Substitutions in a minibinder designed against an Asp23/Gls24 family protein

The starting design was a 66-residue minibinder set against an Asp23/Gls24 family envelope stress response protein from Micromonospora luteifusca. All structures and outcomes described here were computed rather than measured.

Target sequence: MTTRPVAGTSPGTNLATGSERHPPDAADVARIAVQAAGLVPGVSVVRPAAVRLDDRSVGLDLHLITWYGHSVPTIAETVRTVVADRVAATTGLSVAVVTVTVDDLLVPGVDVSAAPATVRPEDG

Starting design: DYEIIIAIYIERGGEIYPIFIRIRLRNLSEDLRRRILEQIIYDVREFRRDPDRIVYVYPYIVRRRP

Predicted complex (target, then binder):
């Protein structure tokens, strides 16, 4: 189910140590991808990733919820890049594709006091 | 309520990278929904201006229920 090498969760600590028995499996890749995507500014929620492992190649499908006040396509592209880089660096796998879907957008001014983030230009 | 669906396909180096926007605008005033839609469209236009990417955009809005 979950592959949990006891050796730390940081990429540096995770060098090949937990891979002795098997290379990172789909669950490992998914966990790394979700963690990396969650670090991107503007991302509120990252849903579980769908992972397709091939020989030494990975395909990923990610679903996000983002905060209003950030460029949605830019967040999505940043997530694609960060996730591809982090998965490749952590696992050694070639990341062939990362598909990003933004499933929803949270509006800070609706649910909480206005976020300290930027208010978009608006002219009606 | 509205649902905004935008499929963005980015072609770079012979590879295609889809980005999907699928946002429900529930419990929002009509004015705020319009502003959010306009902002998303603006952000997509700015995203398309990058000369290193070819972007295909398929926007469409589904009104669910008043």
């Amino acid at each position: 189910m979950t592959t949990r090498p006891v050796a730390g969760t940081s990429p540096g600590t995770n060098l090949a140590t937990g891979s002795e028995r098997h290379p990172p499996d789909a669950a490992d890749v998914a966990r790394i991808a979700v963690q990396a995507a969650g670090l991107v500014p503007g991302v509120s929620v990252v849903r579980p990733a769908a992972v397709r492992l091939d020989d030494r190649s990975v395909g990923l499908d990610l679903h996000l919820i983002t905060w209003y006040g950030h460029s949605v396509p830019t967040i999505a592209e940043t997530v694609r890049t960060v996730v591809a880089d982090r998965v490749a660096a952590t696992t050694g796998l070639s990341v062939a594709v990362v598909t990003v879907t933004v499933d929803d957008l949270l509006v800070p001014g609706v649910d909480v006091s206005a976020a300290p983030a930027t208010v978009r230009p608006e002219d009606g | 309520d509205y649902e905004i669906i935008i499929a963005i396909y980015i072609e770079r180096g012979g590879e295609i990278y889809p980005i999907f926007i699928r946002i429900r605008l529930r419990n929002l005033s009509e004015d705020l929904r319009r502003r959010i839609l306009e902002q998303i469209i603006y952000d997509v236009r700015e995203f398309r201006r990058d000369p290193d990417r070819i972007v295909y955009v398929y926007p469409y809005i589904v009104r669910r229920r008043p």

The binder's second strand paired with a target strand, with F20 and R22 forming backbone hydrogen bonds to target V100 and V102. Its helix lay across target Y68, P73 and L105, and binder R12 formed a salt bridge with target E77. Residues cited with numbers above 66 belong to the target, and the rest to the binder. Each mutant was built on the current lead, initially the starting design.

Q39R replaced a helix glutamine that rested on target Y68. Its predicted binding was better than that of the starting design, and it became the current lead. The arginine kept the Y68 contact and reached G69, hydrogen bonding to its backbone, which may have helped in this background.

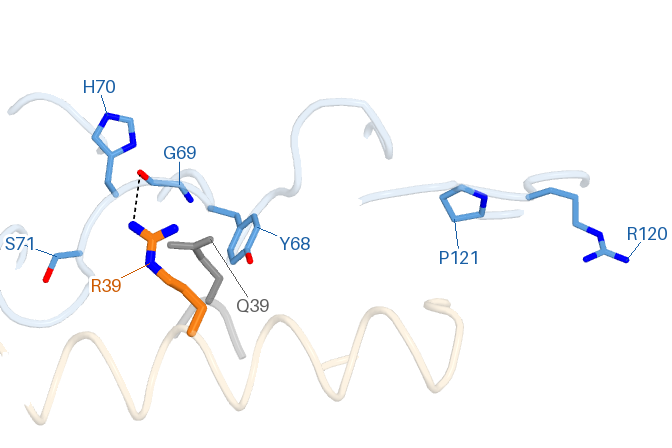
Q39R near target Y68 and G69, with the old side chain gray, the new one orange and target residues blue. Here and below, any dashes link polar atoms that lie close in one sampled model; the text counts only contacts that most of the models share.

R24P changed a second-strand arginine that only grazed target D103 and D104. The mutant was predicted to rank above the current lead and was adopted. Proline packed against target L105, while binder E15, Y17 and R22 gained contacts with target R80, E77 and D103, respectively. Binder I10 and I23 lost some packing, but R12 no longer lay near the like charge of R80. Proline may have restrained the strand in a better-fitting shape.

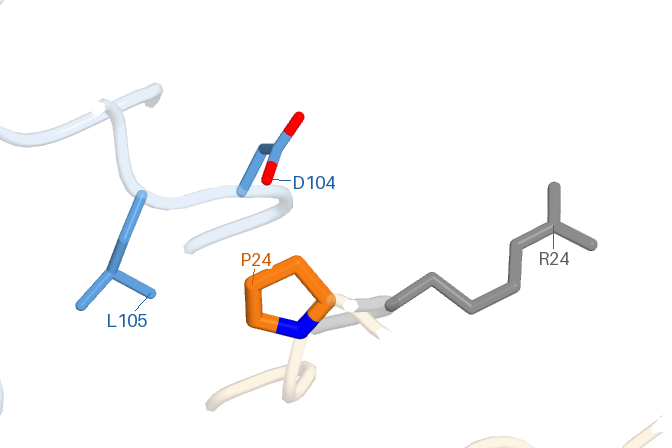
R24P beside target D104 and L105.

I40Q altered a helix isoleucine that lay against target L105. Predicted binding dropped sharply, and the substitution was discarded. The binder could not be placed reliably on the target. A polar amide probably suited neither the leucine contact nor the packing of the helix.

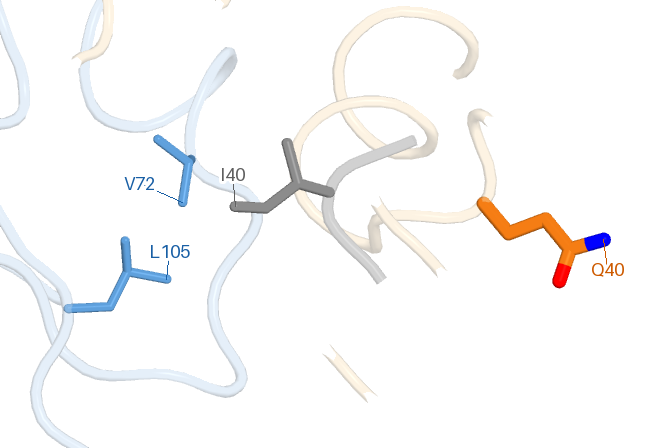
I40Q laid onto the earlier design's pose, with target V72 and L105.

R22L replaced a second-strand arginine that touched target T101 and formed a salt bridge with D103. Modelling indicated impaired binding, so arginine stayed. Leucine preserved the packing and the backbone bond to target V102, leaving the lost charge pair as the likely cause.

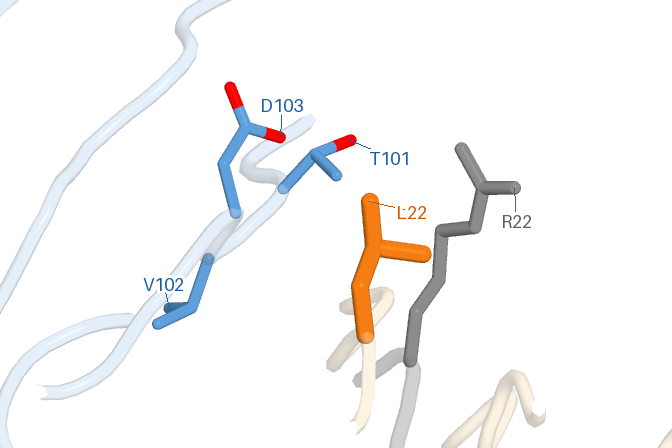
R22L beside target T101, V102 and D103.

D1G, L28R and D50R together changed three loop residues, none then in steady contact with the target. The mutant was expected to bind better than the current lead, and all three were carried forward. R28 formed salt bridges with target D104 and D111 and a hydrogen bond to the L105 backbone, whereas G1 and R50 made no lasting contact. Binder I23 and P24 gained packing, and R22 lost its hold on target D103. A positive charge between two aspartates was a plausible source of the gain, but L28R was not tested alone.

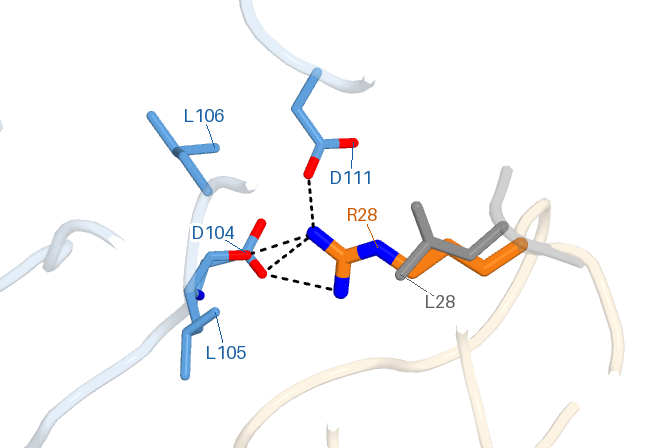
L28R among target D104, L105, L106 and D111.

P66N changed the binder's C-terminal residue, which had no stable target partner. Predicted binding was equivalent, and proline was retained. Asparagine also found no partner, and the salt bridge from binder R12 to target E77 disappeared without evident cost.

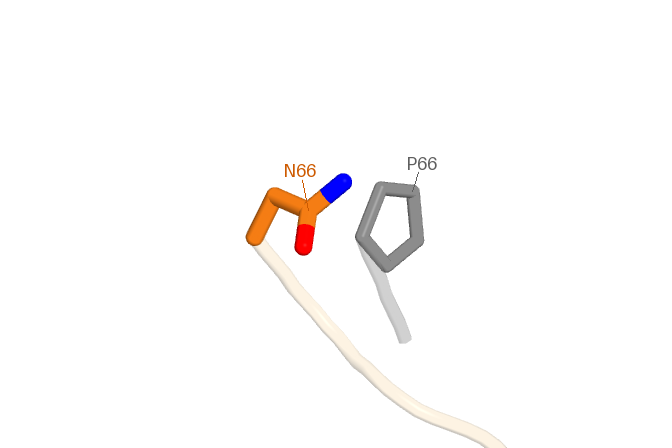
P66N, with no target residue close enough to be drawn.

R12K replaced the first-strand arginine that paired with target E77. The mutant ranked alongside the current lead in the prediction and was not adopted. Lysine made no steady contact, again suggesting that this salt bridge was dispensable.

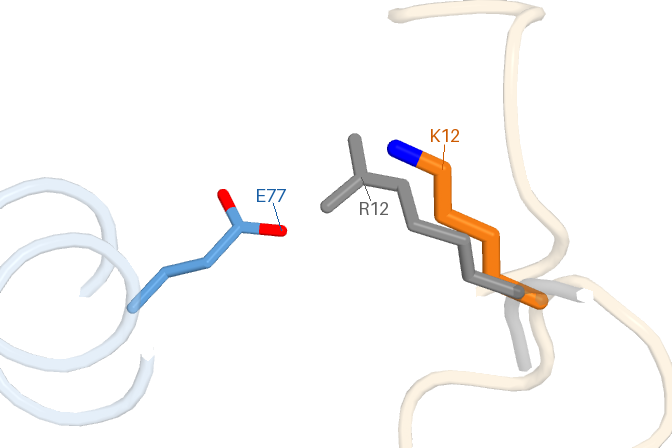
R12K near target E77.

I8L exchanged a first-strand isoleucine at the edge of contact with target P73. Computed binding rose, and the mutant became the current lead. Leucine likewise only brushed P73, but binder D43 gained a hydrogen bond to the backbone of target V72. The different branching may have adjusted how the helix sat.

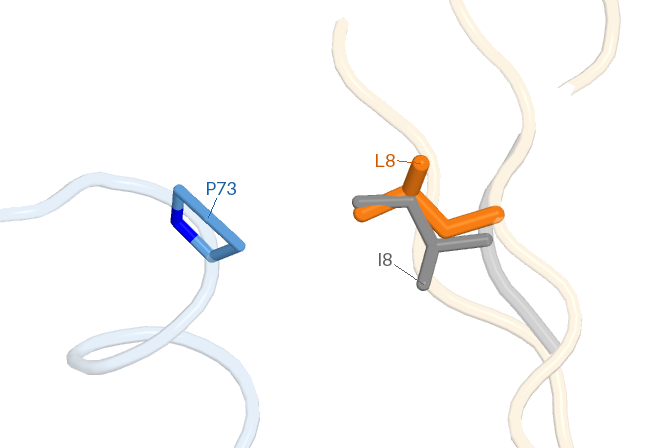
I8L near target P73.

L32M changed a helix leucine that rested on target V107. Modelled binding was unaltered, and leucine stayed. Methionine made the same contact, so either hydrophobic side chain appeared adequate.

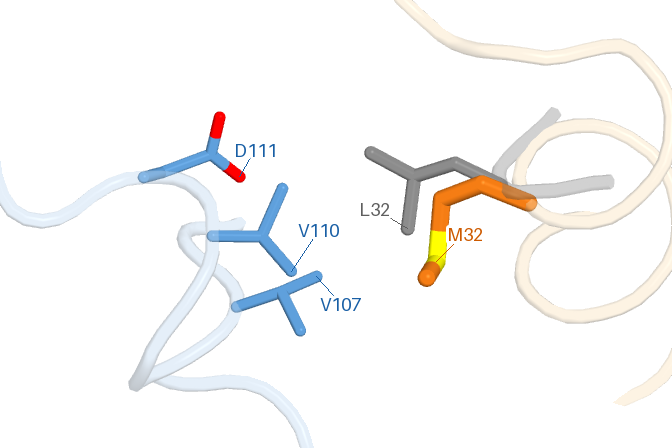
L32M with target V107, V110 and D111.

R63K altered a fourth-strand arginine outside the interface. The mutant was expected to bind about as well as the current lead and was set aside. Lysine conserved the charge and also stayed out of contact, which probably explained the result.

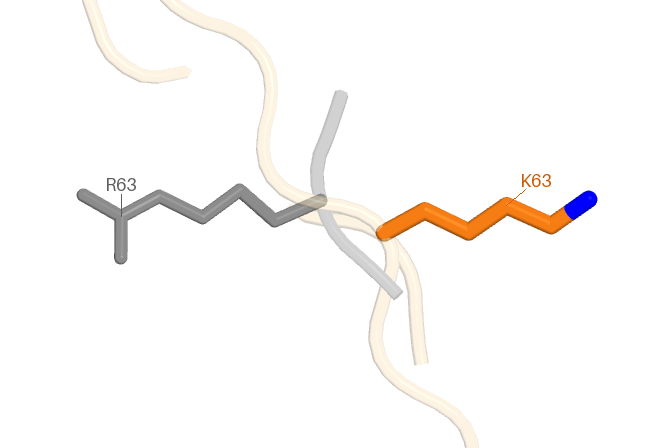
R63K, with no target residue in drawing range.

R39S shortened the helix arginine that touched target Y68 and hydrogen bonded to G69. Predicted binding was judged equivalent, and arginine was retained. Serine kept only the Y68 contact. The G69 bond therefore seemed unnecessary here, and the contacts did not fully explain the earlier advantage of arginine over glutamine.

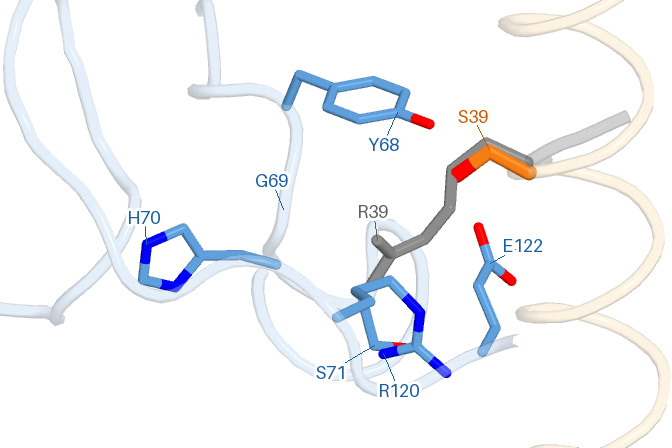
R39S near target Y68, G69, H70 and S71.

I4L and A7D in the first strand were combined with I16V in the second, all at sites without steady target contact. The mutant was predicted to rank level with the current lead, and none of its substitutions was kept. The new residues remained outside the interface. Binder D43 lost its bond to target V72, casting doubt on that bond as the explanation for I8L.

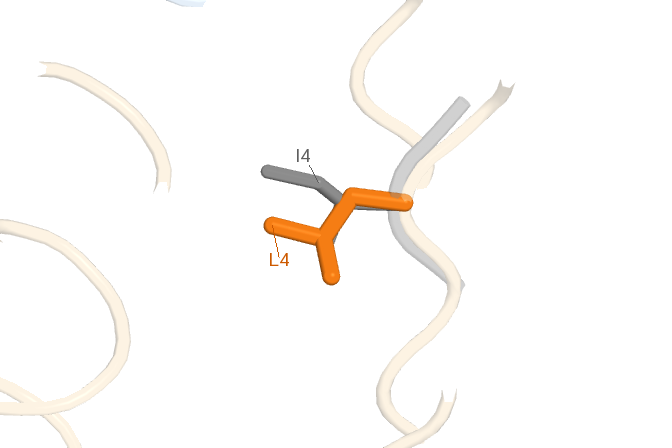
I4L, with no target residue near enough to show.

R35L replaced a helix arginine that lightly touched target Y68 and V107. Computed binding stayed level, and the current lead was unchanged. Leucine packed against both residues, but this added hydrophobic contact apparently brought no net benefit.

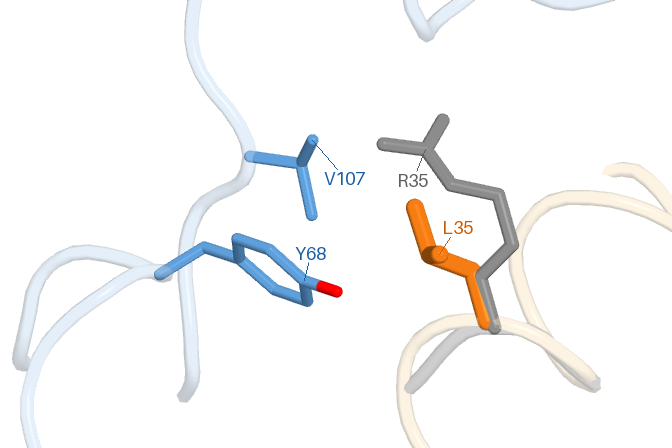
R35L with target Y68 and V107, the old binder laid onto the new pose.

F47Y added a hydroxyl to the helix phenylalanine that covered target P73, T74 and E77. Modelling showed essentially unaltered binding, and phenylalanine stayed. Tyrosine kept the packing and hydrogen bonded to E77, a gain perhaps offset by the cost of removing water from both polar groups.

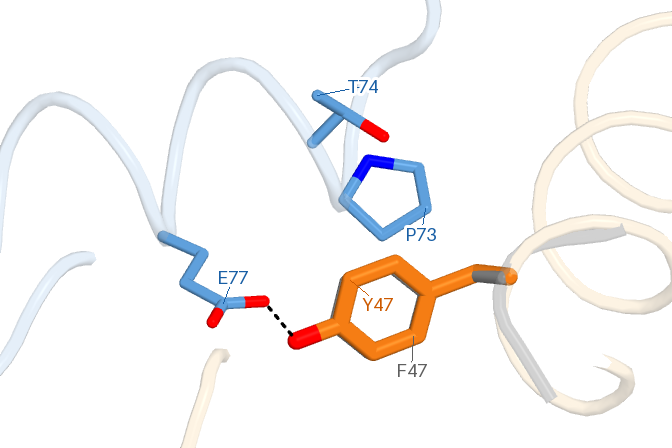
F47Y against target P73, T74 and E77.

Y17K replaced a second-strand tyrosine that hydrogen bonded to target E77 and lay against R80. The mutant was expected to bind worse than the current lead and was dropped. Lysine still touched R80, and binder L8 settled onto P73, but the E77 bond and the salt bridge from binder E15 to R80 were lost. Those losses, with a positive charge now beside R80, probably accounted for the decline.

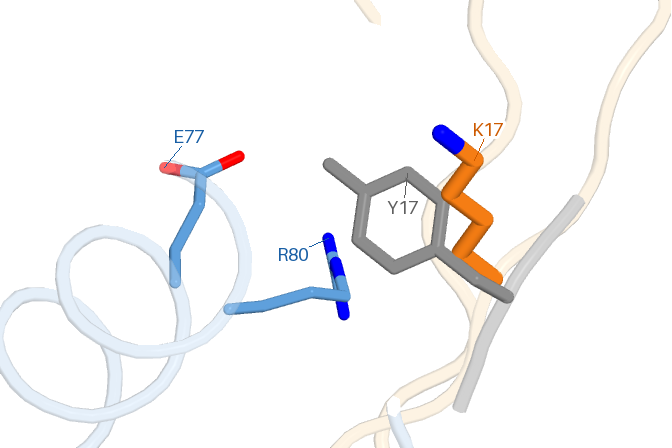
Y17K beside target E77 and R80.

R22K changed the second-strand arginine whose only steady contact was now its backbone bond to target V102. Predicted binding was equivalent, and arginine was retained. Lysine kept that bond and packed on target T101. Unlike the earlier leucine, it preserved the charge and had no D103 salt bridge to lose, either of which could explain the tolerance.

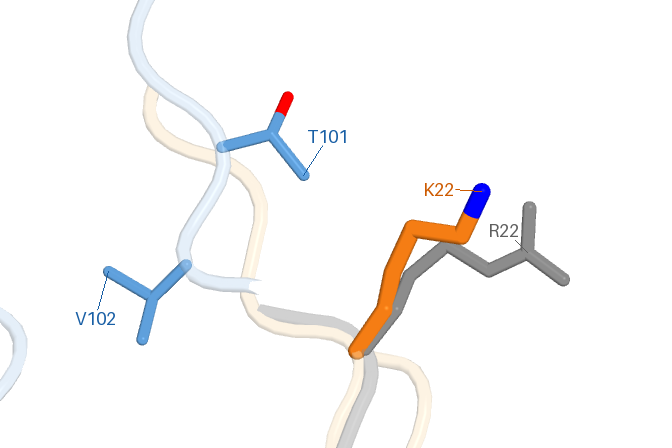
R22K beside target T101 and V102.

P18S replaced a second-strand proline that skimmed target T99 and V100. The prediction placed it alongside the current lead, and it was not kept. Serine made only glancing contacts with these residues and target V98, consistent with a peripheral role.

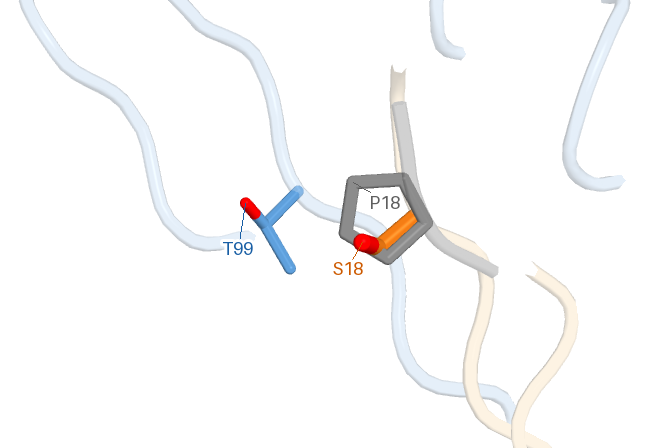
P18S near target T99.

L8M, I21K and R53K were introduced together. In the strands, L8 had grazed target P73 and I21 had packed on V72, while loop residue R53 had formed a salt bridge with E77. Predicted binding fell steeply, and all three were discarded. No reliable bound arrangement emerged. Burying a lysine charge against V72 was the most plausible cause, although the substitutions were not separated.

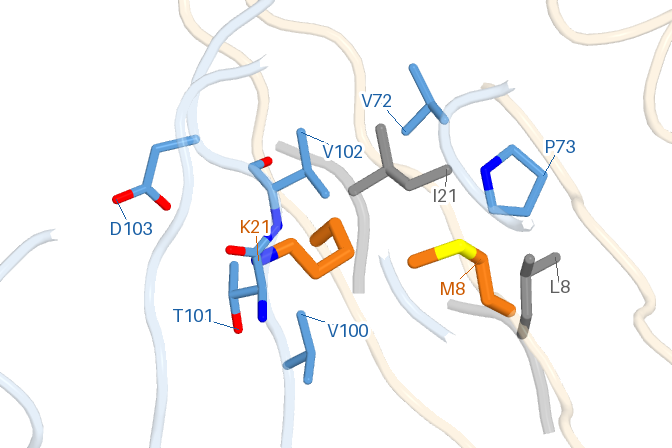
I21K and L8M laid onto the earlier design's pose, near target V72, P73 and V102.

R22V, R28Q and F47Y jointly changed the strand residue bonded to target V102, the loop arginine bridging D104 and D111, and the helix ring over P73. Modelled binding was impaired, and the current lead stood. Valine kept the backbone bond and touched target D103, and tyrosine again bonded to E77, but glutamine made no steady contact. Binder R26 picked up a salt bridge to D104 and I36 packed on Y68, while Y17, I19 and I23 each lost a contact. Since F47Y alone had been neutral, removal of R28 was a likely cause, though R22V could have contributed.

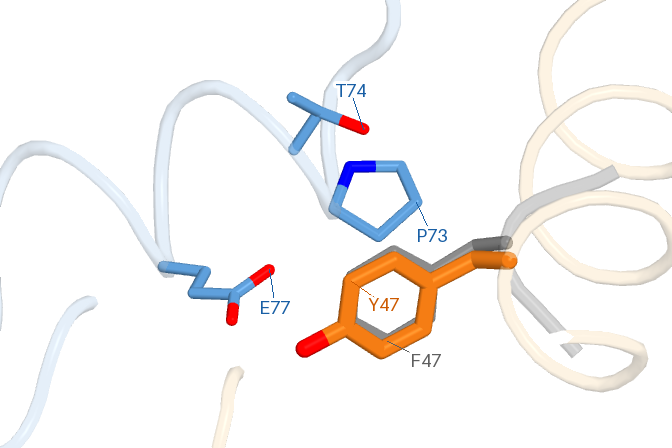
F47Y in the combined mutant, with target P73, T74 and E77.

The best design was the lead established by I8L, which also carried D1G, R24P, L28R, Q39R and D50R. It was predicted to bind far better than the starting design, and its interface was modelled with confidence.

Final design: GYEIIIALYIERGGEIYPIFIRIPLRNRSEDLRRRILERIIYDVREFRRRPDRIVYVYPYIVRRRP

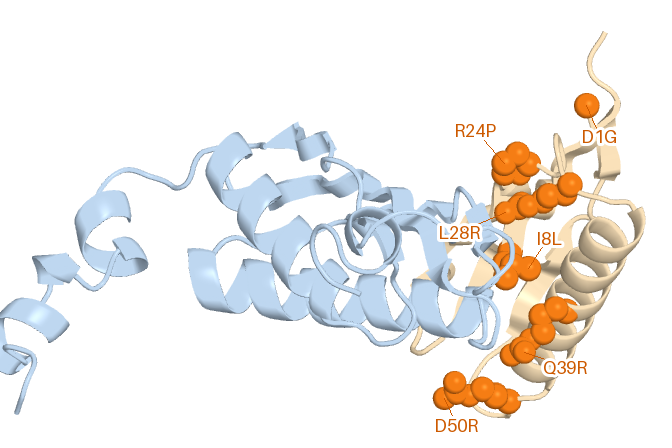
The final complex, with the target pale blue, the binder pale orange and side chains that differ from the start as orange spheres.

Overall, the predictions favored a binder that paired its backbone at positions 20 and 22 with target V100 and V102, supported by hydrophobic I21 against V72 and I40 against L105. Along the target helix they favored tyrosine over lysine at 17 and accepted either phenylalanine or tyrosine at 47. They preferred leucine at 8, proline at 24 and arginine over glutamine at 39, where serine also served. Arginine at 28, facing target D104 and D111, appeared valuable, although that evidence came only from combined substitutions.

The predictions argued against a polar residue at 40, against giving up the positive charge at 22 while it paired with target D103, and, less directly, against a charge at 21. Extra packing at 35, an extra hydrogen bond at 47 and mutants confined to positions outside the interface offered no predicted gain.